The target is an Hpt domain-containing protein from Roseovarius nanhaiticus, and the sequence used here may be a single domain of it. Its site is a largely helical surface on which charged side chains lie among aromatic and small nonpolar ones.

Target sequence: MYQNDLSTFSEGLLRVRARFINELEEKRLRLTQLRSHLQSHEQSHAASREIGQICHKIAGTAATLGFPVLGKYALAIDGAIDQRSTNLPSPSAELRCDIDDLITEIERIQATTA

The binder is an antibody Fv with the starting sequence: VH: EVKLVESEGGLVQPGSSMKFSCTASGFTFNLHDMAWVRQVPGKGLEWVANIEDDTGDTDYLDSLKSRFIISRDNAKNILYLQMSSLKSEDTATYYCARGFPGGPMSYWGQGTTLTVSS VL: DIVMTQSQKFMSTSVGDRVSVTCKASQNINNELAWYQQKPGQSPKALIYSASVRYSGVPDRFTGSGSGTDFTLTINNVQSEDLAYFCQQYYSSVYTFGGGTKLEIK

Backbone model:
Amino acid sequence: MYQNDLSTFSEGLLRVRARFINELEEKRLRLTQLRSHLQSHEQSHAASREIGQICHKIAGTAATLGFPVLGKYALAIDGAIDQRSTNLPSPSAELRCDIDDLITEIERIQATTA
Amino acid sequence: EVKLVESEGGLVQPGSSMKFSCTASGFTFNLHDMAWVRQVPGKGLEWVANIEDDTGDTDYLDSLKSRFIISRDNAKNILYLQMSSLKSEDTATYYCARGFPGGPMSYWGQGTTLTVSS
Amino acid sequence: DIVMTQSQKFMSTSVGDRVSVTCKASQNINNELAWYQQKPGQSPKALIYSASVRYSGVPDRFTGSGSGTDFTLTINNVQSEDLAYFCQQYYSSVYTFGGGTKLEIK
């Protein structure tokens, strides 16, 4: 099983997990839109910043809620974008692929928890 | 663009050893499980071995476990397959593949052919 | 080991047709099934995972369905380059593939 054993979760944690799962569709749609903006030099900086904010939130909670792979992907993207304390270069092919993998992982979670 | 490039194949005699490498680019290598899958001409696909991303934990097809070793170098983005005591039934095209944890092969290399023949 | 059976090794079809490729698992594998396409002389290409989820860039003419033991890949608008299709289970740590189904395009 890809996810942690839920039998150890408190009722409160299960409710937070359910809310997180319900919110994943909206995050998936927003990440997809922002991903498409990375190809535009006018939009890429703002898109990268918002992707980083979404990934930061996912990374902070996903593993605790039983989604360690999602958390790992989000942490790597957050770290790569957080390097922007200097001039932000165009997103690398690696970063774009890692974002695509994050979106795919959300889709995989939705397929297994629906 | 995800790219997996296997090292050159070869013709070897039974009992020989050989090592394949697979160079990965276009994704963060240490976030993904990697695998080797082989295909005998005219037959189906056979999973050979899997290696987990950070832990390095490995799984093998039971019949190959004593002769094949999968390994990875996350600093160089290289996956390896060391094969020893090769037999004619090991003749196949070997594919490097990128997996998800727990399973499916999202990207495949071009394949490299091993021929074991006397 | 979990045996994956694709009972039709060859299927005759024409460009533009709708075809269904089946795959049966020897035990329940939930939705932990992937589909691959392979053209002659090429490596496999990933189409579908979790039984029904398309990888990015895979056309929507490919549809996966099923759960448990019985799975189907439906291919709408068959094209001349659609050749061989393999299923794979990843429910167990010993991954196994179906024997494949080759489309013969008329």

All structures and binding effects are predictions from modelled interfaces, not measurements. Numbering is sequential along each chain, and binder residues are labelled heavy or light.

In the starting model, heavy CDR-H1 lies against target K72, Y73, A76, C97, D98 and D101. Heavy D53 and heavy R98 form salt bridges with target K72 and D101, respectively. Heavy F100 and P101 rest on target T104 and V69, while light Y49 meets target T104 and R108. Each mutant is built on, and compared with, the best design so far.

Light V53T is predicted to be, in short, far worse. The CDR-L2 valine only grazes target E107 and A111, yet exchanging a methyl group for a hydroxyl leaves no reliable model of the complex. A nonpolar group may be preferred here, but such faint contacts do not explain so large an effect.

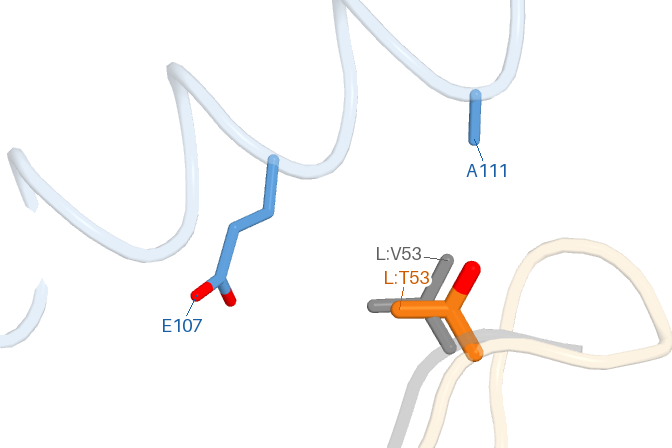
Light V53T near target E107 and A111, with the old side chain gray, the new one orange and target residues blue. Here and below, any dashes link polar atoms that lie close in one sampled model; the discussion ignores those that don't recur across predictions.

The heavy H32V mutant is classified as strongly reducing predicted affinity. The CDR-H1 histidine packs against target Y73 and D101 and hydrogen-bonds to the latter. With valine, the binding mode becomes uncertain, plausibly because a short aliphatic side chain supplies neither the ring nor the hydrogen bond.

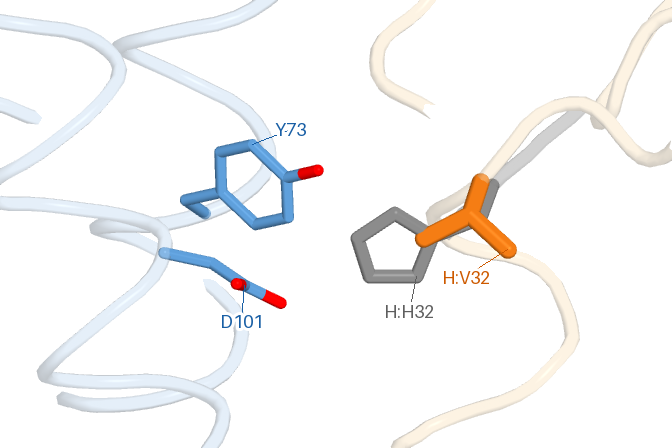
Heavy H32V with target Y73 and D101.

Heavy L31M is expected to weaken the complex greatly. This CDR-H1 leucine nestles against target K72, Y73 and A76, and its backbone hydrogen-bonds to K72. Methionine is also nonpolar but gives no dependable pose, suggesting that the branched shape of leucine matters as well as its hydrophobicity.

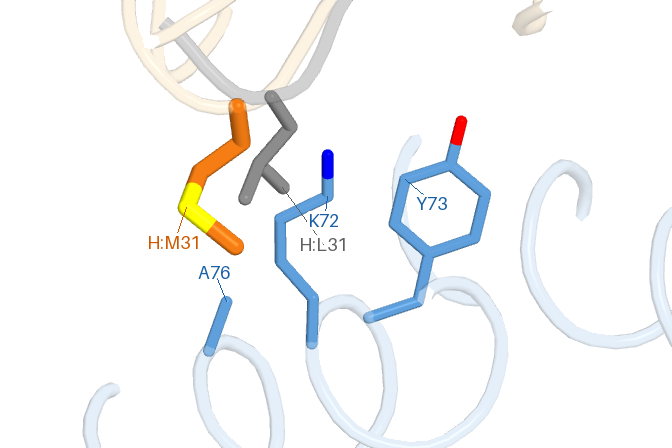
Heavy L31M with target K72, Y73 and A76.

Light S50R sharply lowers predicted affinity. The small CDR-L2 serine just reaches target R108 and A111, whereas the arginine mutant cannot be placed with confidence. Added bulk and a positive charge beside target R108 are both possible causes. The starting design therefore remains the best design so far.

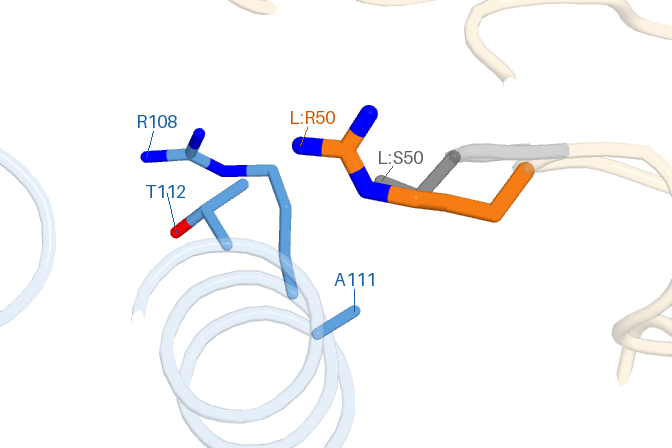
Light S50R with target R108, A111 and T112.

For heavy S106N, the prediction in a word is better. Serine at this CDR-H3 position has no consistent contact with the target, while the longer asparagine brushes target D101. A polar amide is compatible with a neighbouring carboxylate, although so light a contact hardly accounts for the gain. The mutation is carried forward.

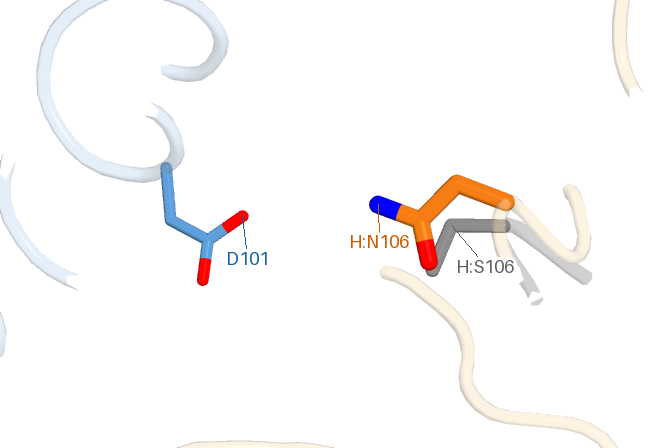
Heavy S106N with target D101.

The light V53L mutant is classed as neutral for predicted affinity. Leucine skims target E107 and A111 much as valine does, and a hydrogen bond from light N31 to the target A111 backbone disappears. The contrast with threonine fits a preference for nonpolar side chains, with some latitude in size. Valine stays.

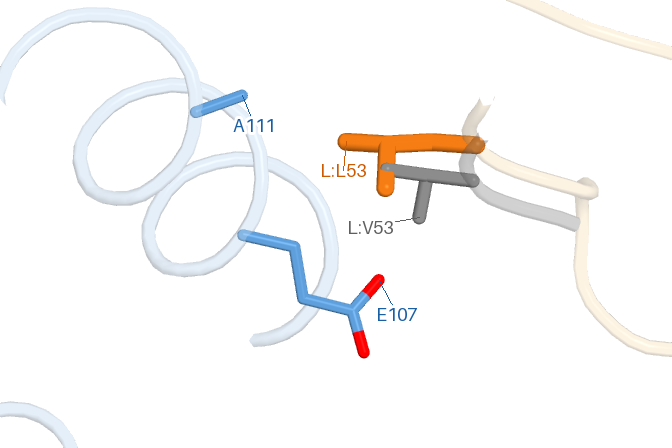
Light V53L with target E107 and A111.

Heavy N106H is expected to leave the complex about as stable as before. Histidine, like asparagine, makes only glancing contact with target D101. Either polar side chain apparently serves at this position, and asparagine is retained.

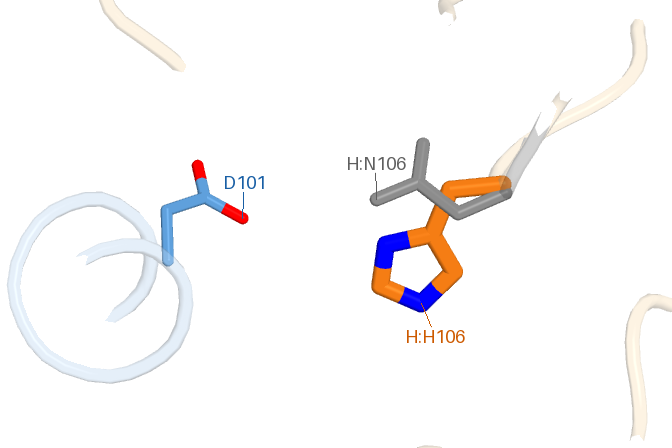
Heavy N106H with target D101.

Light N31I leaves predicted affinity essentially as it is. In CDR-L1, the hydrogen bond to the target A111 backbone gives way to packing against target A111 and T112. The two kinds of contact seem roughly interchangeable here, and the mutation is not adopted.

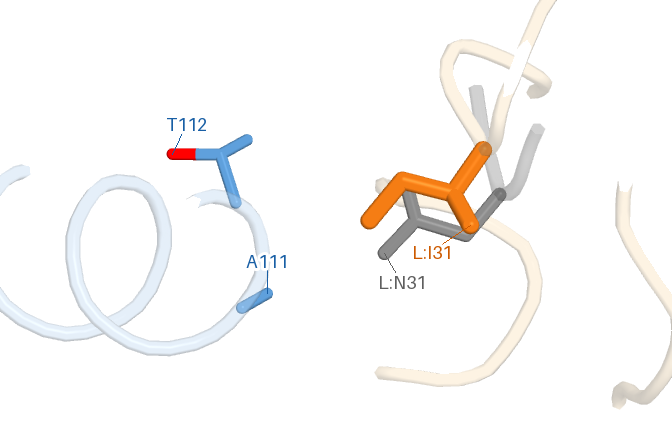
Light N31I with target A111 and T112.

Heavy T28S is best summed up as neutral in the prediction. The CDR-H1 threonine hydrogen-bonds to target D98 through both backbone and side chain. Serine preserves this arrangement and also bonds to target E94, without evident benefit. The shared hydroxyl probably matters more than the methyl group, and threonine is kept.

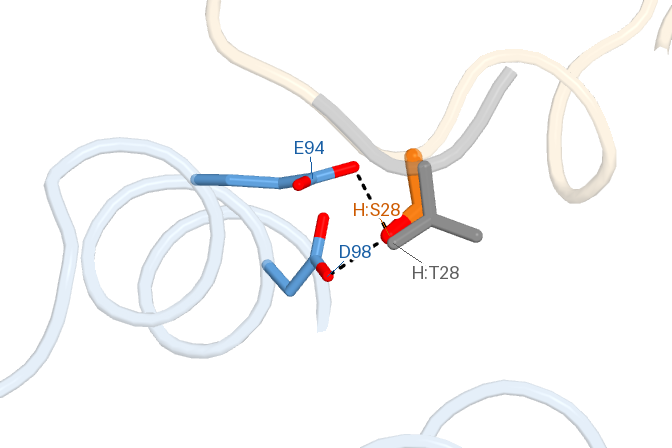
Heavy T28S with target E94 and D98.

The heavy F100I mutant falls in the affinity-neutral class by prediction. The CDR-H3 phenylalanine now packs against target T104 and R108, whereas isoleucine keeps only the R108 contact. A sizeable nonpolar side chain appears sufficient in this background, even without a ring. Phenylalanine remains in place.

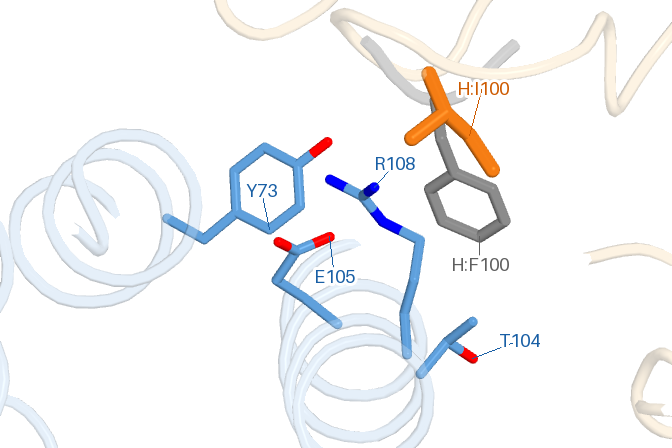
Heavy F100I with target Y73, T104, E105 and R108.

Heavy L31N is expected to weaken the complex. Asparagine still lies against target K72 and Y73 and hydrogen-bonds to the K72 backbone, but it loses target A76. Elsewhere, heavy P101 gains contact with target R108, while light N31 and light Y49 lose hydrogen bonds to target A111 and E107, respectively. Together with the methionine result, this suggests that the patch favors a side chain both branched and nonpolar. Leucine is retained.

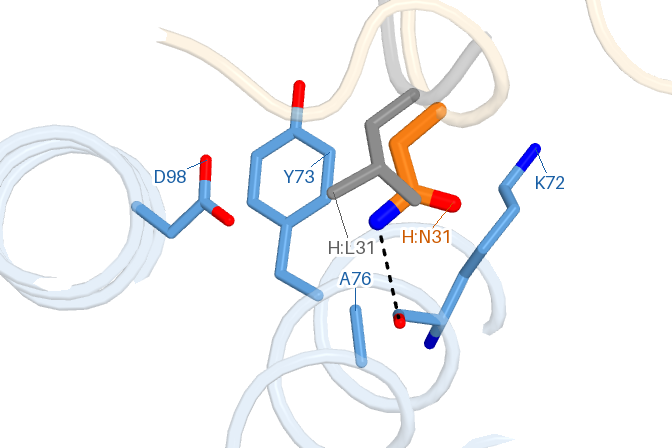
Heavy L31N with target K72, Y73, A76 and D98.

Heavy F27Y, heavy L31S and light V53K together reduce predicted affinity severely. They add a hydroxyl to the CDR-H1 ring that rests on target C97, shorten the side chain covering target K72, Y73 and A76, and put a charge near target E107 and A111. No trustworthy pose results. Each mutation raises polarity, but their effects cannot be separated, and none is kept.

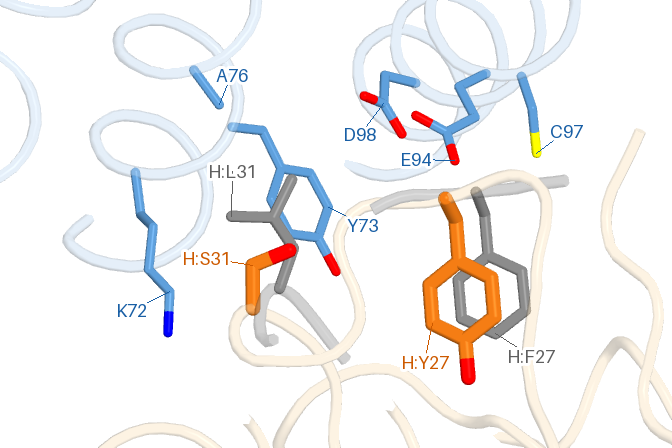
Heavy L31S and heavy F27Y, laid onto the earlier design's pose, with target K72, Y73, A76, E94, C97 and D98.

The predicted verdict on heavy D53P is, in a word, better. The CDR-H2 aspartate forms a salt bridge with target K72, which proline scarcely touches, so the contacts do not explain the improvement. Proline restricts the backbone and might steady the loop in a useful shape. This mutant becomes the best design so far.

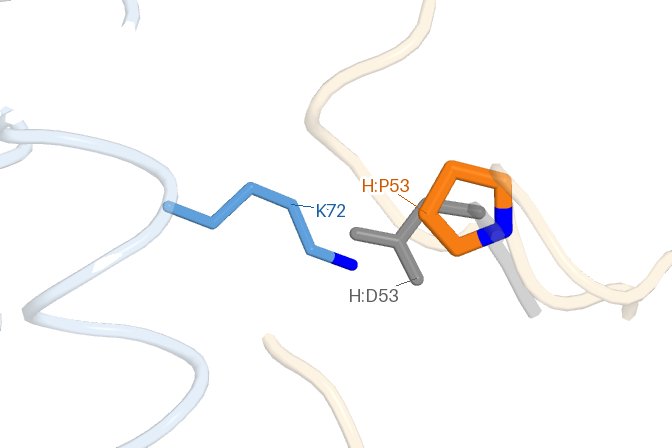
Heavy D53P with target K72.

The light Y49H mutant is classified as enhancing predicted affinity. In the current model, this framework tyrosine hydrogen-bonds to target E107 and leans on target R108. Histidine keeps the hydrogen bond and packs instead against target T104 and E107. Heavy F27 and heavy F100 also pick up contacts with target C97 and D101, respectively. The smaller polar ring may let both chains settle more closely, and the mutation is carried forward.

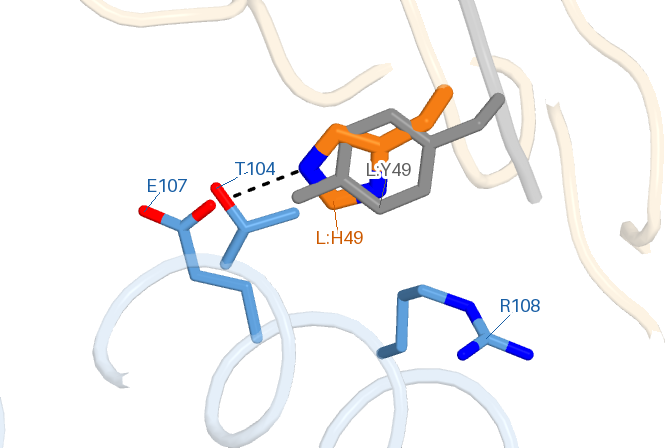
Light Y49H with target T104, E107 and R108.

The combination of heavy E52W, heavy F100H and light V53N is expected to weaken the complex greatly. Heavy position 52, in CDR-H2, has no persistent target contact with either residue. Heavy F100 by now spans target Y73, D101, T104 and R108, of which histidine retains only T104. Light N53 meets target E107 more loosely than valine does, and heavy F27 loses target C97. Reduced packing is a likely cause, though no single mutation can be blamed. The set is discarded.

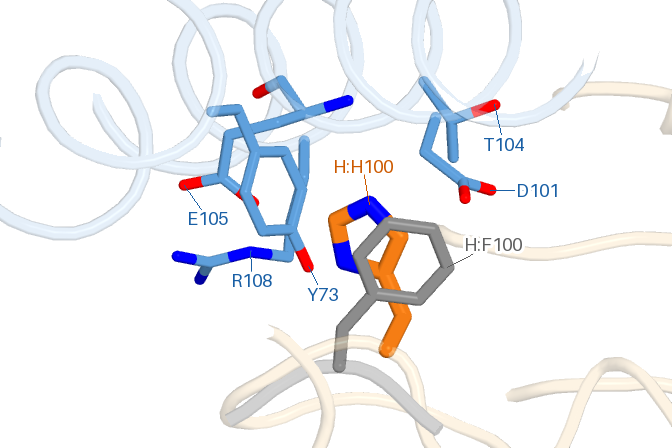
Heavy F100H with target Y73, D101, T104, E105 and R108.

Heavy G103K, light N30G and light V53F jointly weaken predicted affinity. In CDR-H3, the lysine forms a salt bridge with target E105 but also presses its positive charge close to target R108, which glycine only grazes. Heavy F100 loses its own contact with that arginine. Light F53 extends packing from target E107 to A111, while light position 30, in CDR-L1, makes no lasting contact either way. Repulsion and displaced packing may outweigh the new contacts, although the mutations are not tested separately. None is adopted.

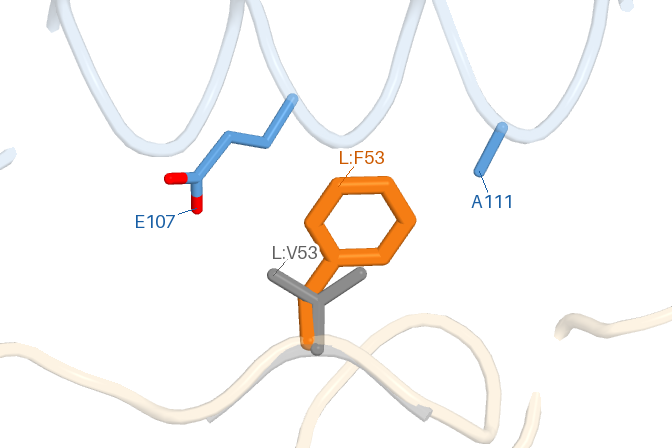
Light V53F with target E107 and A111.

Taken together, heavy F27Y, heavy R98N and light S50G are predicted to be far worse. They alter the ring on target C97, remove the CDR-H3 charge that pairs with target D101, and strip away a side chain near target R108 and A111. The complex can no longer be modelled with confidence. Loss of the salt bridge is a plausible cause, but heavy F27Y also appears in an earlier mutant that fares as poorly. The best design so far is unchanged.

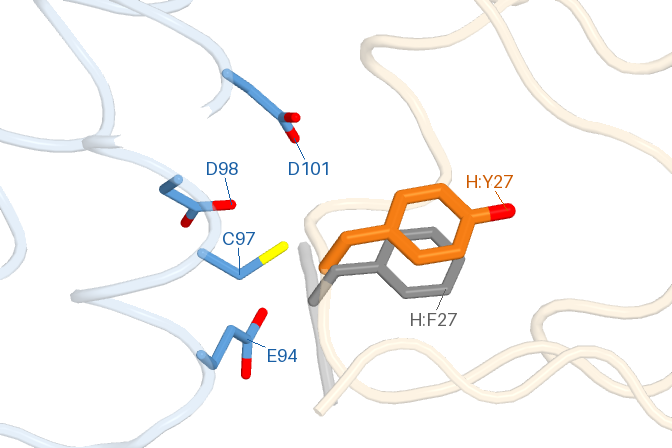
Heavy F27Y with target E94, C97, D98 and D101.

The mutant combining heavy T55S, heavy M105I and light V53L is classed as improving predicted affinity. Neither heavy position, in CDR-H2 and CDR-H3 respectively, contacts the target consistently before or after, and light L53 packs against target E107 as valine does. The contacts thus offer no explanation. Light V53L alone is neutral in an earlier background, so an indirect effect on loop shape is possible, but credit belongs to the set. All three mutations are kept.

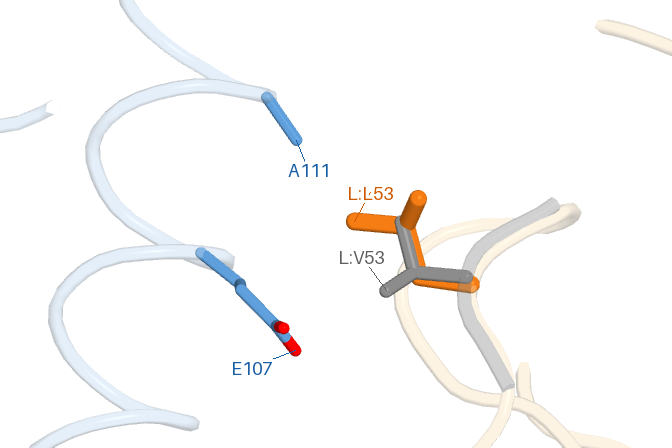
Light V53L with target E107 and A111.

This mutant is the best design overall, with a confidently modelled interface and predicted binding far better than that of the start. It carries heavy D53P, T55S, M105I and S106N, together with light Y49H and V53L.

Final sequence: VH: EVKLVESEGGLVQPGSSMKFSCTASGFTFNLHDMAWVRQVPGKGLEWVANIEPDSGDTDYLDSLKSRFIISRDNAKNILYLQMSSLKSEDTATYYCARGFPGGPINYWGQGTTLTVSS VL: DIVMTQSQKFMSTSVGDRVSVTCKASQNINNELAWYQQKPGQSPKALIHSASLRYSGVPDRFTGSGSGTDFTLTINNVQSEDLAYFCQQYYSSVYTFGGGTKLEIK

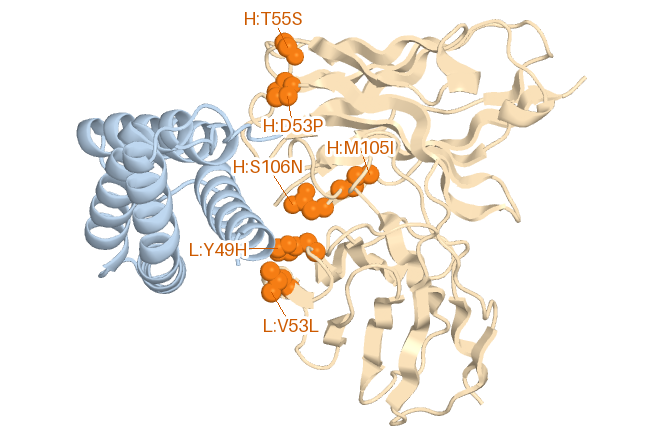
The final complex, with the target pale blue, the binder pale orange and side chains that differ from the start as orange spheres.

For this target, the predictions favor an intact CDR-H1 surface. They prefer a branched, nonpolar leucine at heavy 31 against target K72, Y73 and A76, and a hydrogen-bonding histidine at heavy 32 against target Y73 and D101. Threonine or serine at heavy 28 serves target D98. Heavy F27 on target C97 and heavy R98 paired with target D101 appear worth preserving, although neither is tested alone. Proline is favored over aspartate at heavy 53, and in the final model heavy D54 provides a salt bridge to target K72.

Around target T104, E107 and R108, the predictions favor a large nonpolar side chain at heavy 100, histidine at light 49, and valine or leucine at light 53. Asparagine or histidine suits heavy 106, beside target D101. They disfavor methionine or asparagine at heavy 31, valine at heavy 32, polar replacements at light 53, and bulky positive side chains near target R108, with some of the evidence for the last two coming from combined mutations. An added hydrogen bond or salt bridge does not by itself ensure better predicted binding.